Substitutions in a minibinder against a TetR-type protein

The target is an HTH tetR-type domain-containing protein from Eubacteriales, possibly a single domain of it.

Target sequence: MPSIRNRKKEAIRNKILEAAKECFLTDGFAETTIADIAARANIGVGTLYNYFPSKALLYMQSYYLEIGNPSEKLDDVISKFGNDPAMTVIKIIEVYLEPYKTFEKNTTRELFVVFMDSITKHPELGEVYTKNKYLFIDFIAKILEAYQEKWMLETGFDTRDAAFCVFSILTTQALFFMMNDSITYDEMQNNILRQIKLFFQGKIKQKGGRK

Starting binder: SRLMRKLFRKFRELFDLIDEVIDADDDEKERKAREAFDLIDEILEIILKIKKENKGDPTIQIGMFFLLQFLFFLLEAVVDIYRRVRARRRRRRR

Co-folded model of the target and the binder:
């Protein structure tokens, strides 16, 4: 049975989260201070820090569901690219590639080294980085499922496995881009385009057409 | 864009700082974790600004969502380190 002390701590925690949500909804993240939240929750700033050591943690736990789930925007994404599942996937992948387009190759290379060095020194961070990749793969899988529901893709394959294949194409090409000065962003992007289209050959349902 | 370049620079600083948090002794770990919290707050503010300025672009919204998820995974890692360090320091003070 939870102790009276545990029930009191949970009640204080929930009071802080409710105050934070109200502050963030009213003033936004940038304009809300820890002092504002503490005042609204009727507690000291020091007490608040014992429960939540950062404003970002308060935001994550009080307002997380309001950030916007990209699965709620699936129809908007699909309608933008129409009946082309391959192009939809490519456009989502291009978001992942934005740093490689925006920054010098040496900078992206340095970030890759920092990631790998961190995991080598602290293997527990591997799970943190892996969770992020699984969220992306799951989102791609949801896109593929949406196209199956619209009768634009065959239904005889595992969408999560297909999303992993798509992700493998992305990561392989990005790795070669980082390893080799002679590979341009445009060349990497074109390779991904061709390989994604090849992967979808035979999986696309054609309305009114012939193969 | 100018905000995207700032965002990337702040993420690079965060990765370096997280490595420092992990490598530090317990006395420094708490201080460096607090520095990481401050930097994460800055990055979150930039991400939310980019999302607000680009509400009509679903590609940017999706990209910022995954970057935000990655930031929150990093935040959880730093919070775990911070709480474990504080627990160890309380035991030593007894």
């Amino acid at each position: 049975m939870p102790s009276i002390r545990n029930r009191k701590k949970e009640a204080i925690r929930n009071k802080i989260l409710e105050a934070a949500k109200e502050c963030f909804l009213t003033d936004g993240f940038a304009e809300t201070t820890i002092a504002d939240i503490a005042a609204r929750a009727n507690i000291g700033v020091g007490t608040l820090y014992n429960y939540f050591p950062s404003k970002a943690l308060l935001y994550m736990q009080s307002y997380y569901l309001e950030i916007g789930n990209p699965s709620e925007k699936l129809d908007d994404v699909i309608s933008k690219f129409g009946n082309d599942p391959a192009m939809t996937v490519i456009k989502i992948i291009e978001v992942y590639l934005e740093p490689y387009k925006t920054f010098e190759k040496n900078t992206t290379r340095e970030l890759f080294v920092v990631f790998m060095d961190s995991i080598t020194k602290h293997p527990e961070l591997g799970e943190v980085y892996t969770k992020n990749k699984y969220l992306f793969i799951d989102f791609i899988a949801k896109i593929l499922e949406a196209y199956q529901e619209k009768w634009m893709l065959e239904t005889g394959f595992d969408t999560r496995d297909a999303a992993f294949c798509v992700f493998s194409i992305l990561t392989t090409q990005a790795l070669f881009f980082m390893m080799n000065d002679s590979i341009t962003y445009d060349e990497m992007q074109n390779n991904i385009l061709r390989q994604i289209k090849l992967f979808f050959q035979g999986k696309i349902k054609q309305k009114g057409g012939r193969k | 864009s100018r905000l995207m370049r700032k965002l990337f620079r702040k993420f690079r600083e965060l990765f370096d700082l997280i490595d420092e948090v992990i490598d530090a002794d317990d006395d420094e770990k708490e201080r460096k974790a607090r520095e990481a919290f401050d930097l994460i707050d800055e990055i979150l503010e930039i991400i939310l600004k980019i999302k607000k300025e680009n509400k009509g672009d679903p590609t940017i919204q999706i990209g910022m969502f995954f970057l935000l998820q990655f930031l929150f995974f990093l935040l959880e890692a730093v919070v775990d380190i911070y709480r474990r360090v504080r627990a160890r320091r309380r035991r030593r003070r007894r």

All structures and binding outcomes here are computed predictions, not measurements.

1. The predicted grip of the D41E/L44Y variant on the target loosens sharply from that of the starting binder, our working design. In binder helix 2, D41 touches target F29 and hydrogen-bonds to the backbone of target A56, while L44 rests against target F29, A56 and Y59. The variant has no reliable pose, so its contacts are unknown; the larger side chains may not fit.

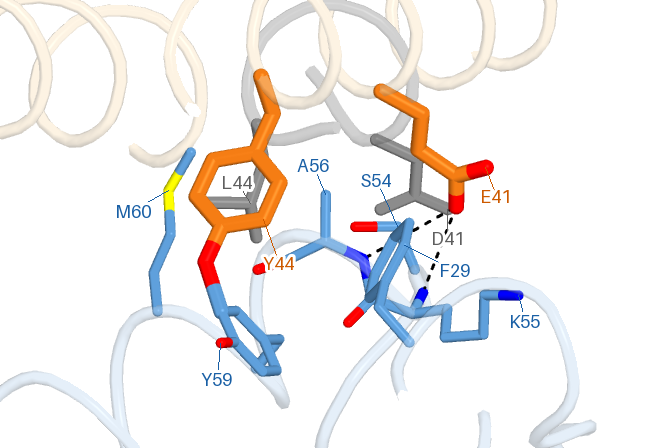
D41E and L44Y near target F29, A56 and Y59, with old side chains gray, new ones orange and target residues blue. Each close-up shows one of several predicted models, with close polar atoms joined by dashes; the description keeps to bonds found in a majority of the models.

2. The D41V/F72D variant looks, in prediction, like a much worse binder than the working design. Valine cannot make the D41 hydrogen bond. In helix 3, F72 covers target Y59, M60, Y64 and I67, whereas aspartate reaches only M60, and the binder shifts. A charge in this nonpolar patch is probably costly, though either substitution could be responsible.

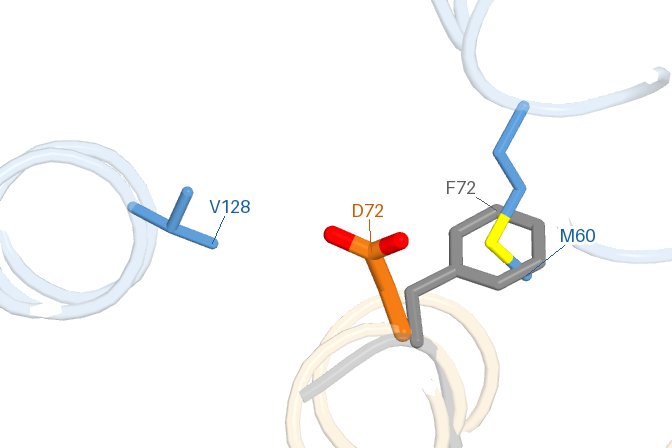
F72D with target M60 and V128, the old binder overlaid on the new pose.

3. R34L/F37V yields a binder expected to grip the target less firmly. In helix 2, R34 has no steady contact, and leucine only grazes target P53. F37 lies against target P53 and S54, but valine keeps only S54, suggesting that it is too short to replace the ring.

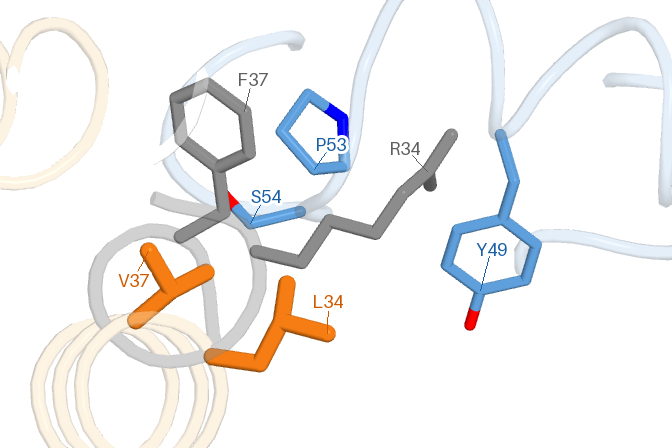
R34L and F37V with target Y49, P53 and S54.

4. In the F37Y/F73Q variant, predicted binding is preserved. Tyrosine retains the ring at 37 and both its contacts. In helix 3, F73 touches target V128, K131, N132 and L135, and glutamine keeps V128 and N132. This partly polar surface apparently does not require an aromatic partner. A tie leaves the working design unchanged.

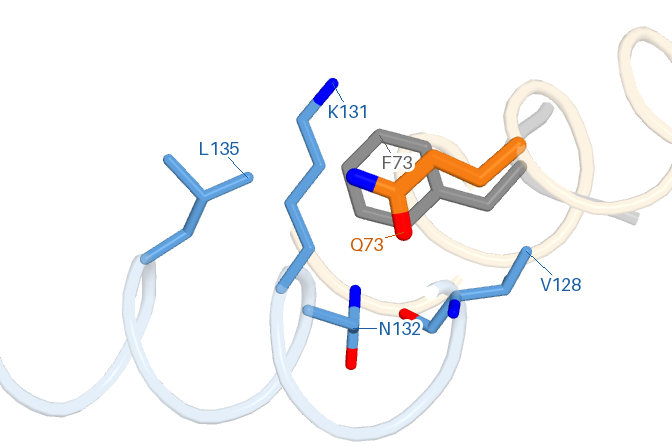
F73Q with target V128, K131, N132 and L135.

5. Computed binding under D19N/L74V is essentially unchanged. In helix 1, D19 forms a salt bridge with target K121 but sits near the like-charged target D117. Neutral asparagine gives up both attraction and repulsion, which may cancel. In helix 3, L74 only brushes target V128 and Y129, so valine has little to lose.

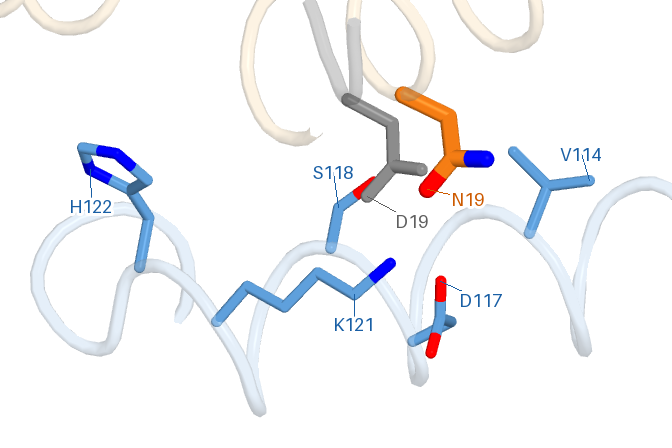
D19N with target V114, D117, S118, K121 and H122.

6. The binder bearing F66M/L68I is predicted to engage the target less tightly than the working design does. In helix 3, F66 nestles against target L135, F136 and F139, and its backbone hydrogen-bonds to target N132. Methionine keeps only the two phenylalanines, while isoleucine loses the contact of L68 with target I67. Both substitutions thin the nonpolar packing, a plausible cause.

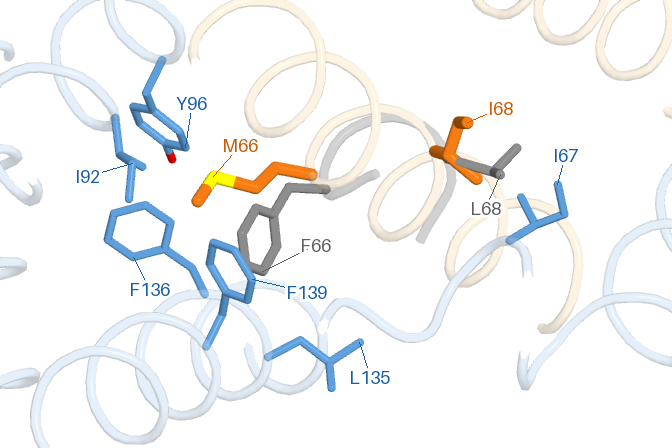
F66M and L68I with target I67, L135, F136 and F139.

7. The modelled grip of the R5N/D41I variant loosens greatly. Asparagine in helix 1 loses the contact of R5 with target T102. Isoleucine at 41 touches target F29 and A56 but cannot supply the hydrogen bond. The pose shifts, breaking the salt bridge between binder R12 and target E110. Three poor variants now implicate D41, though each carries a second substitution.

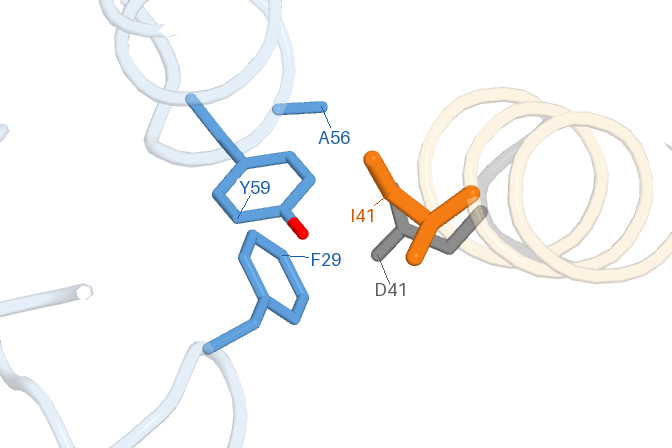
D41I with target F29, A56 and Y59, the old binder overlaid on the new pose.

8. The E45A/F73K variant looks like neither a better nor a worse binder in the model. In helix 2, E45 touches target F29 and A30, and alanine keeps F29. Lysine at 73 gives up the ring's packing and brings a positive charge near target K131. The contacts do not explain why this costs so little.

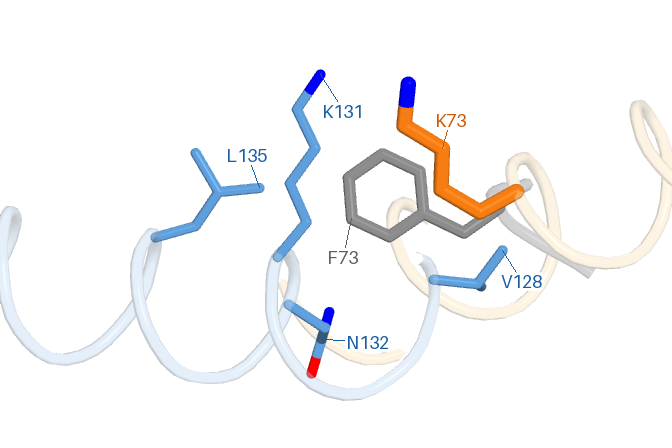
F73K with target V128, K131, N132 and L135.

9. D16Q/L44K yields a binder predicted to grip far less firmly. D16, in helix 1, only skims target V114, and glutamine makes no lasting contact. Lysine at 44 leaves target F29 and A56 and hydrogen-bonds to target Y59 and Y63 in a shifted pose. The likelier culprit is the exchange of a well-packed leucine for a charged side chain.

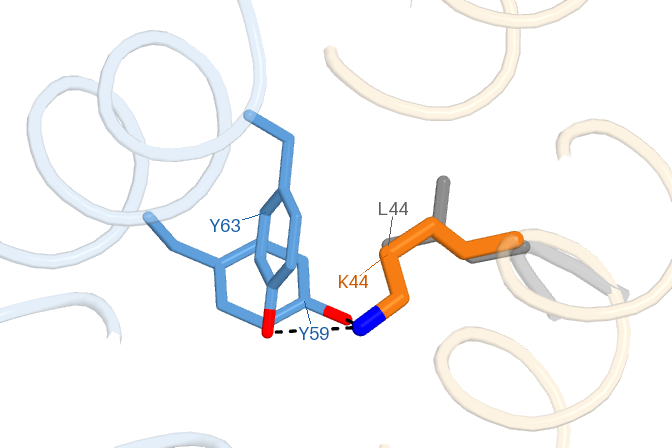
L44K with target Y59 and Y63, the old binder overlaid on the new pose.

10. In the F65M/F66G variant, expected binding is diminished. In helix 3, F65 lies on the target loop at G68 and P70, whereas methionine merely grazes target Y63. Glycine loses every contact of F66, and the binder moves. Removing both rings probably leaves a gap, and glycine may also weaken the helix.

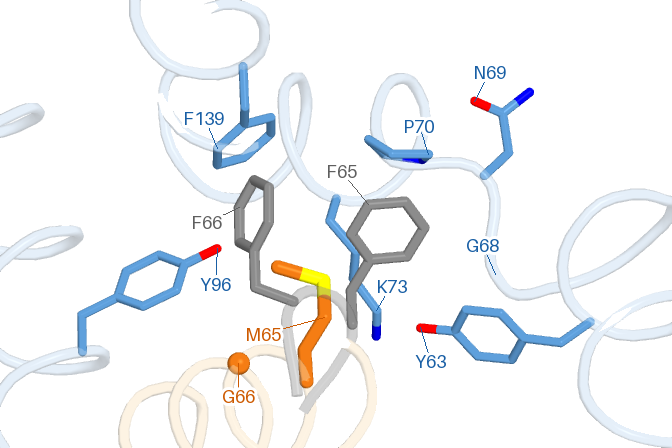
F65M and F66G with target Y63, G68, P70 and F139.

11. Predicted binding under K51R/P58M is improved. In helix 2, arginine keeps the hydrogen bond that K51 makes to the backbone of target I67. In helix 3, P58 touches target V77 and K80, and the longer methionine also reaches target F81. That extra nonpolar contact may help, but arginine's share is unknown. This variant becomes the working design.

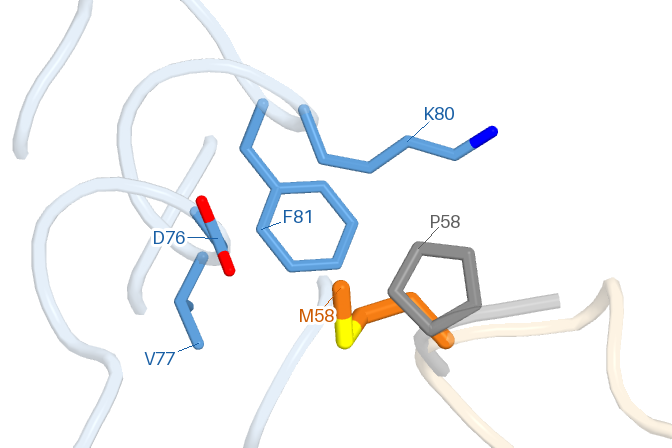
P58M with target D76, V77, K80 and F81.

12. The binder bearing F37L/F66I is expected to engage the target less tightly than the new working design. Leucine at 37 keeps target P53 and S54. Isoleucine at 66 keeps target F136 and meets target V95 and Y96 in a shifted pose, but loses P70, L135, F139 and the bond to N132. The branched side chain seems a poor replacement for the flat ring.

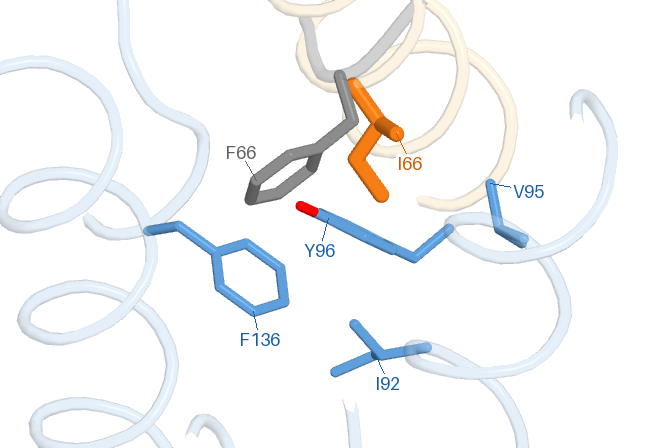
F66I with target I92, V95, Y96 and F136, the old binder overlaid on the new pose.

13. The computed grip of the M58P/F73K variant neither tightens nor loosens. The restored proline touches target K80 and F81 but not V77, and lysine again sits near target K131. Proline too can therefore reach F81, which cautions against crediting methionine alone for the gain in variant 11. The working design keeps M58 and F73.

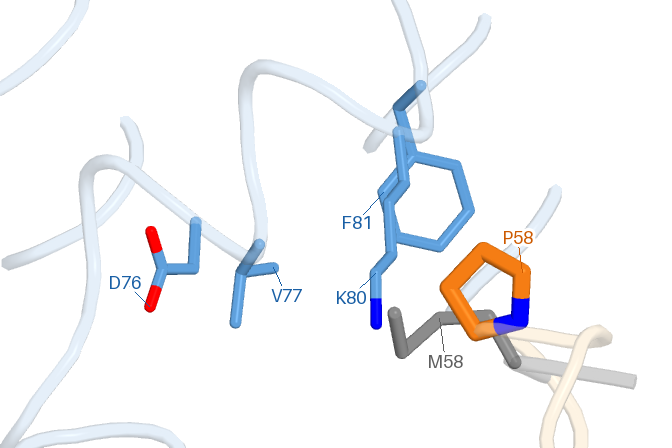
M58P with target D76, V77, K80 and F81.

14. The F66T/E76D variant looks like a far worse binder in prediction. Threonine at 66 touches only target Y96. In helix 3, E76 rests on target M60, which the shorter aspartate hardly reaches, and the pose shifts. A small, polar residue at 66 probably cannot fill the aromatic pocket, though E76D may contribute.

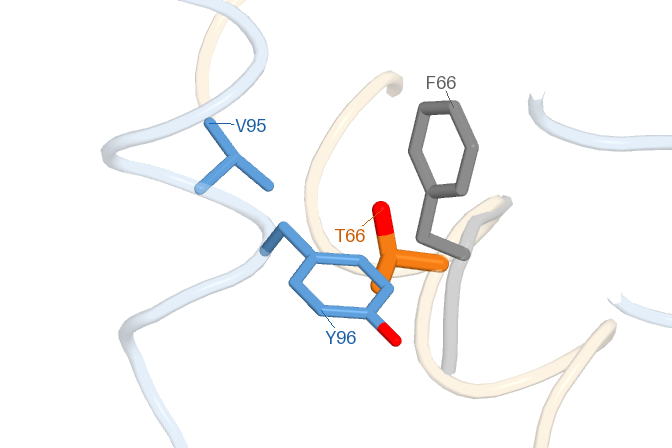
F66T with target V95 and Y96, the old binder overlaid on the new pose.

15. L44Y/L68E yields a binder modelled to grip much less firmly. The two leucines pack against target F29, A56, Y59 and I67, and without them no dependable pose emerges. Both variants containing L44Y behave this way, suggesting that tyrosine is too bulky here. Glutamate is also an unlikely partner for the nonpolar I67.

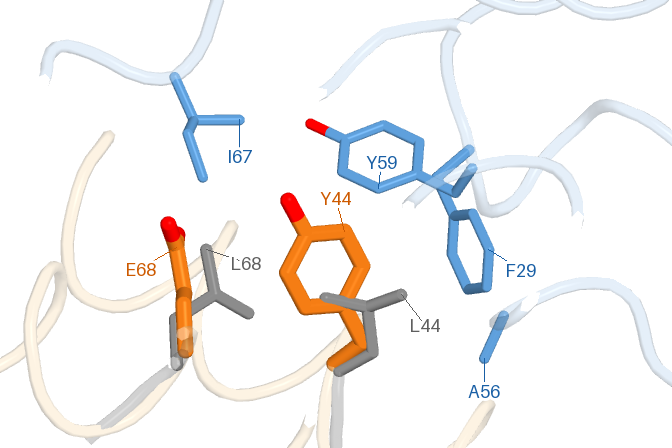
L44Y and L68E with target F29, A56, Y59 and I67, the variant overlaid on the earlier design's pose.

16. In the I62M/R86H variant, predicted binding is greatly diminished. In helix 3, I62 fits among target P70, V77 and F139, and R86 hydrogen-bonds to target N50. Neither replacement holds a steady contact, and the binder shifts. Nonpolar character alone may not suffice at 62, although the lost hydrogen bond could also matter.

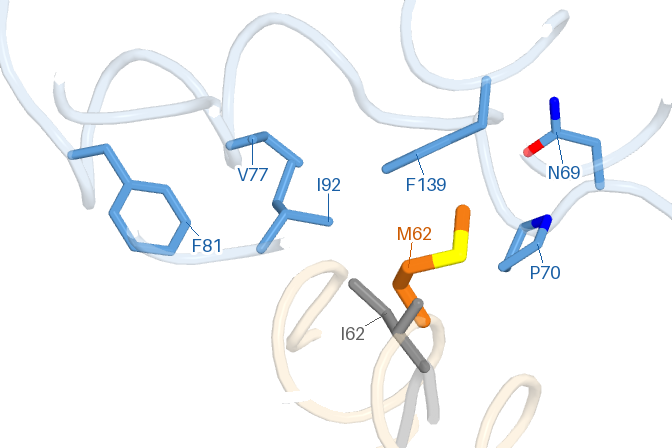
I62M with target P70, V77, I92 and F139.

17. Computed binding under F73M/A77I is improved. Methionine at 73 keeps target K131 and N132 and trades L135 for V128. One turn along helix 3, A77 has no steady contact, whereas isoleucine reaches target V128. The pair plausibly covers this valine better, though their effects cannot be separated. Both substitutions are carried forward.

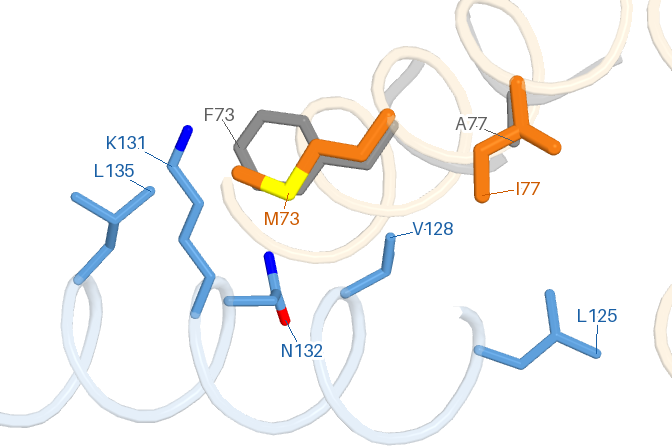
F73M and A77I with target L125, V128, K131, N132 and L135.

Variant 17 is the best design overall. It carries K51R, P58M, F73M and A77I, has a confidently modelled interface, and is predicted to bind far better than the starting binder.

Final binder: SRLMRKLFRKFRELFDLIDEVIDADDDEKERKAREAFDLIDEILEIILKIRKENKGDMTIQIGMFFLLQFLFMLLEIVVDIYRRVRARRRRRRR

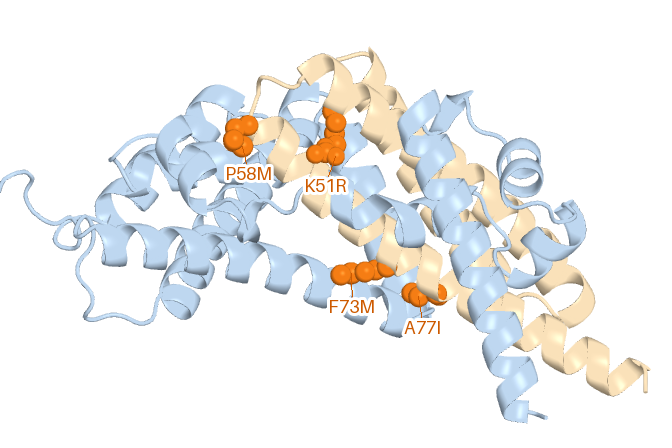
The final complex, with the target pale blue, the binder pale orange and side chains that differ from the start as orange spheres.

The predictions favor close-fitting nonpolar side chains along binder helix 3: F66 against target L135, F136 and F139, I62 beside target P70 and V77, F65 and L68 around target I67 to P70, and F72 over target Y59, M60 and Y64. In helix 2 they favor L44 against target F29, A56 and Y59, D41 bonded to the target backbone, and an aromatic ring at 37 over target P53. Because substitutions come in pairs, these preferences are inferences, best supported at 41, 44 and 66.

The predicted gains come from R51 with M58, near target I67 and F81 respectively, and from M73 with I77, over target V128. Binder positions 19, 45, 73 and 74 tolerate the changes tried. The predictions argue against tyrosine or lysine at 44, a longer or nonpolar residue at 41, losing the ring at 66, and acidic side chains at 68 or 72.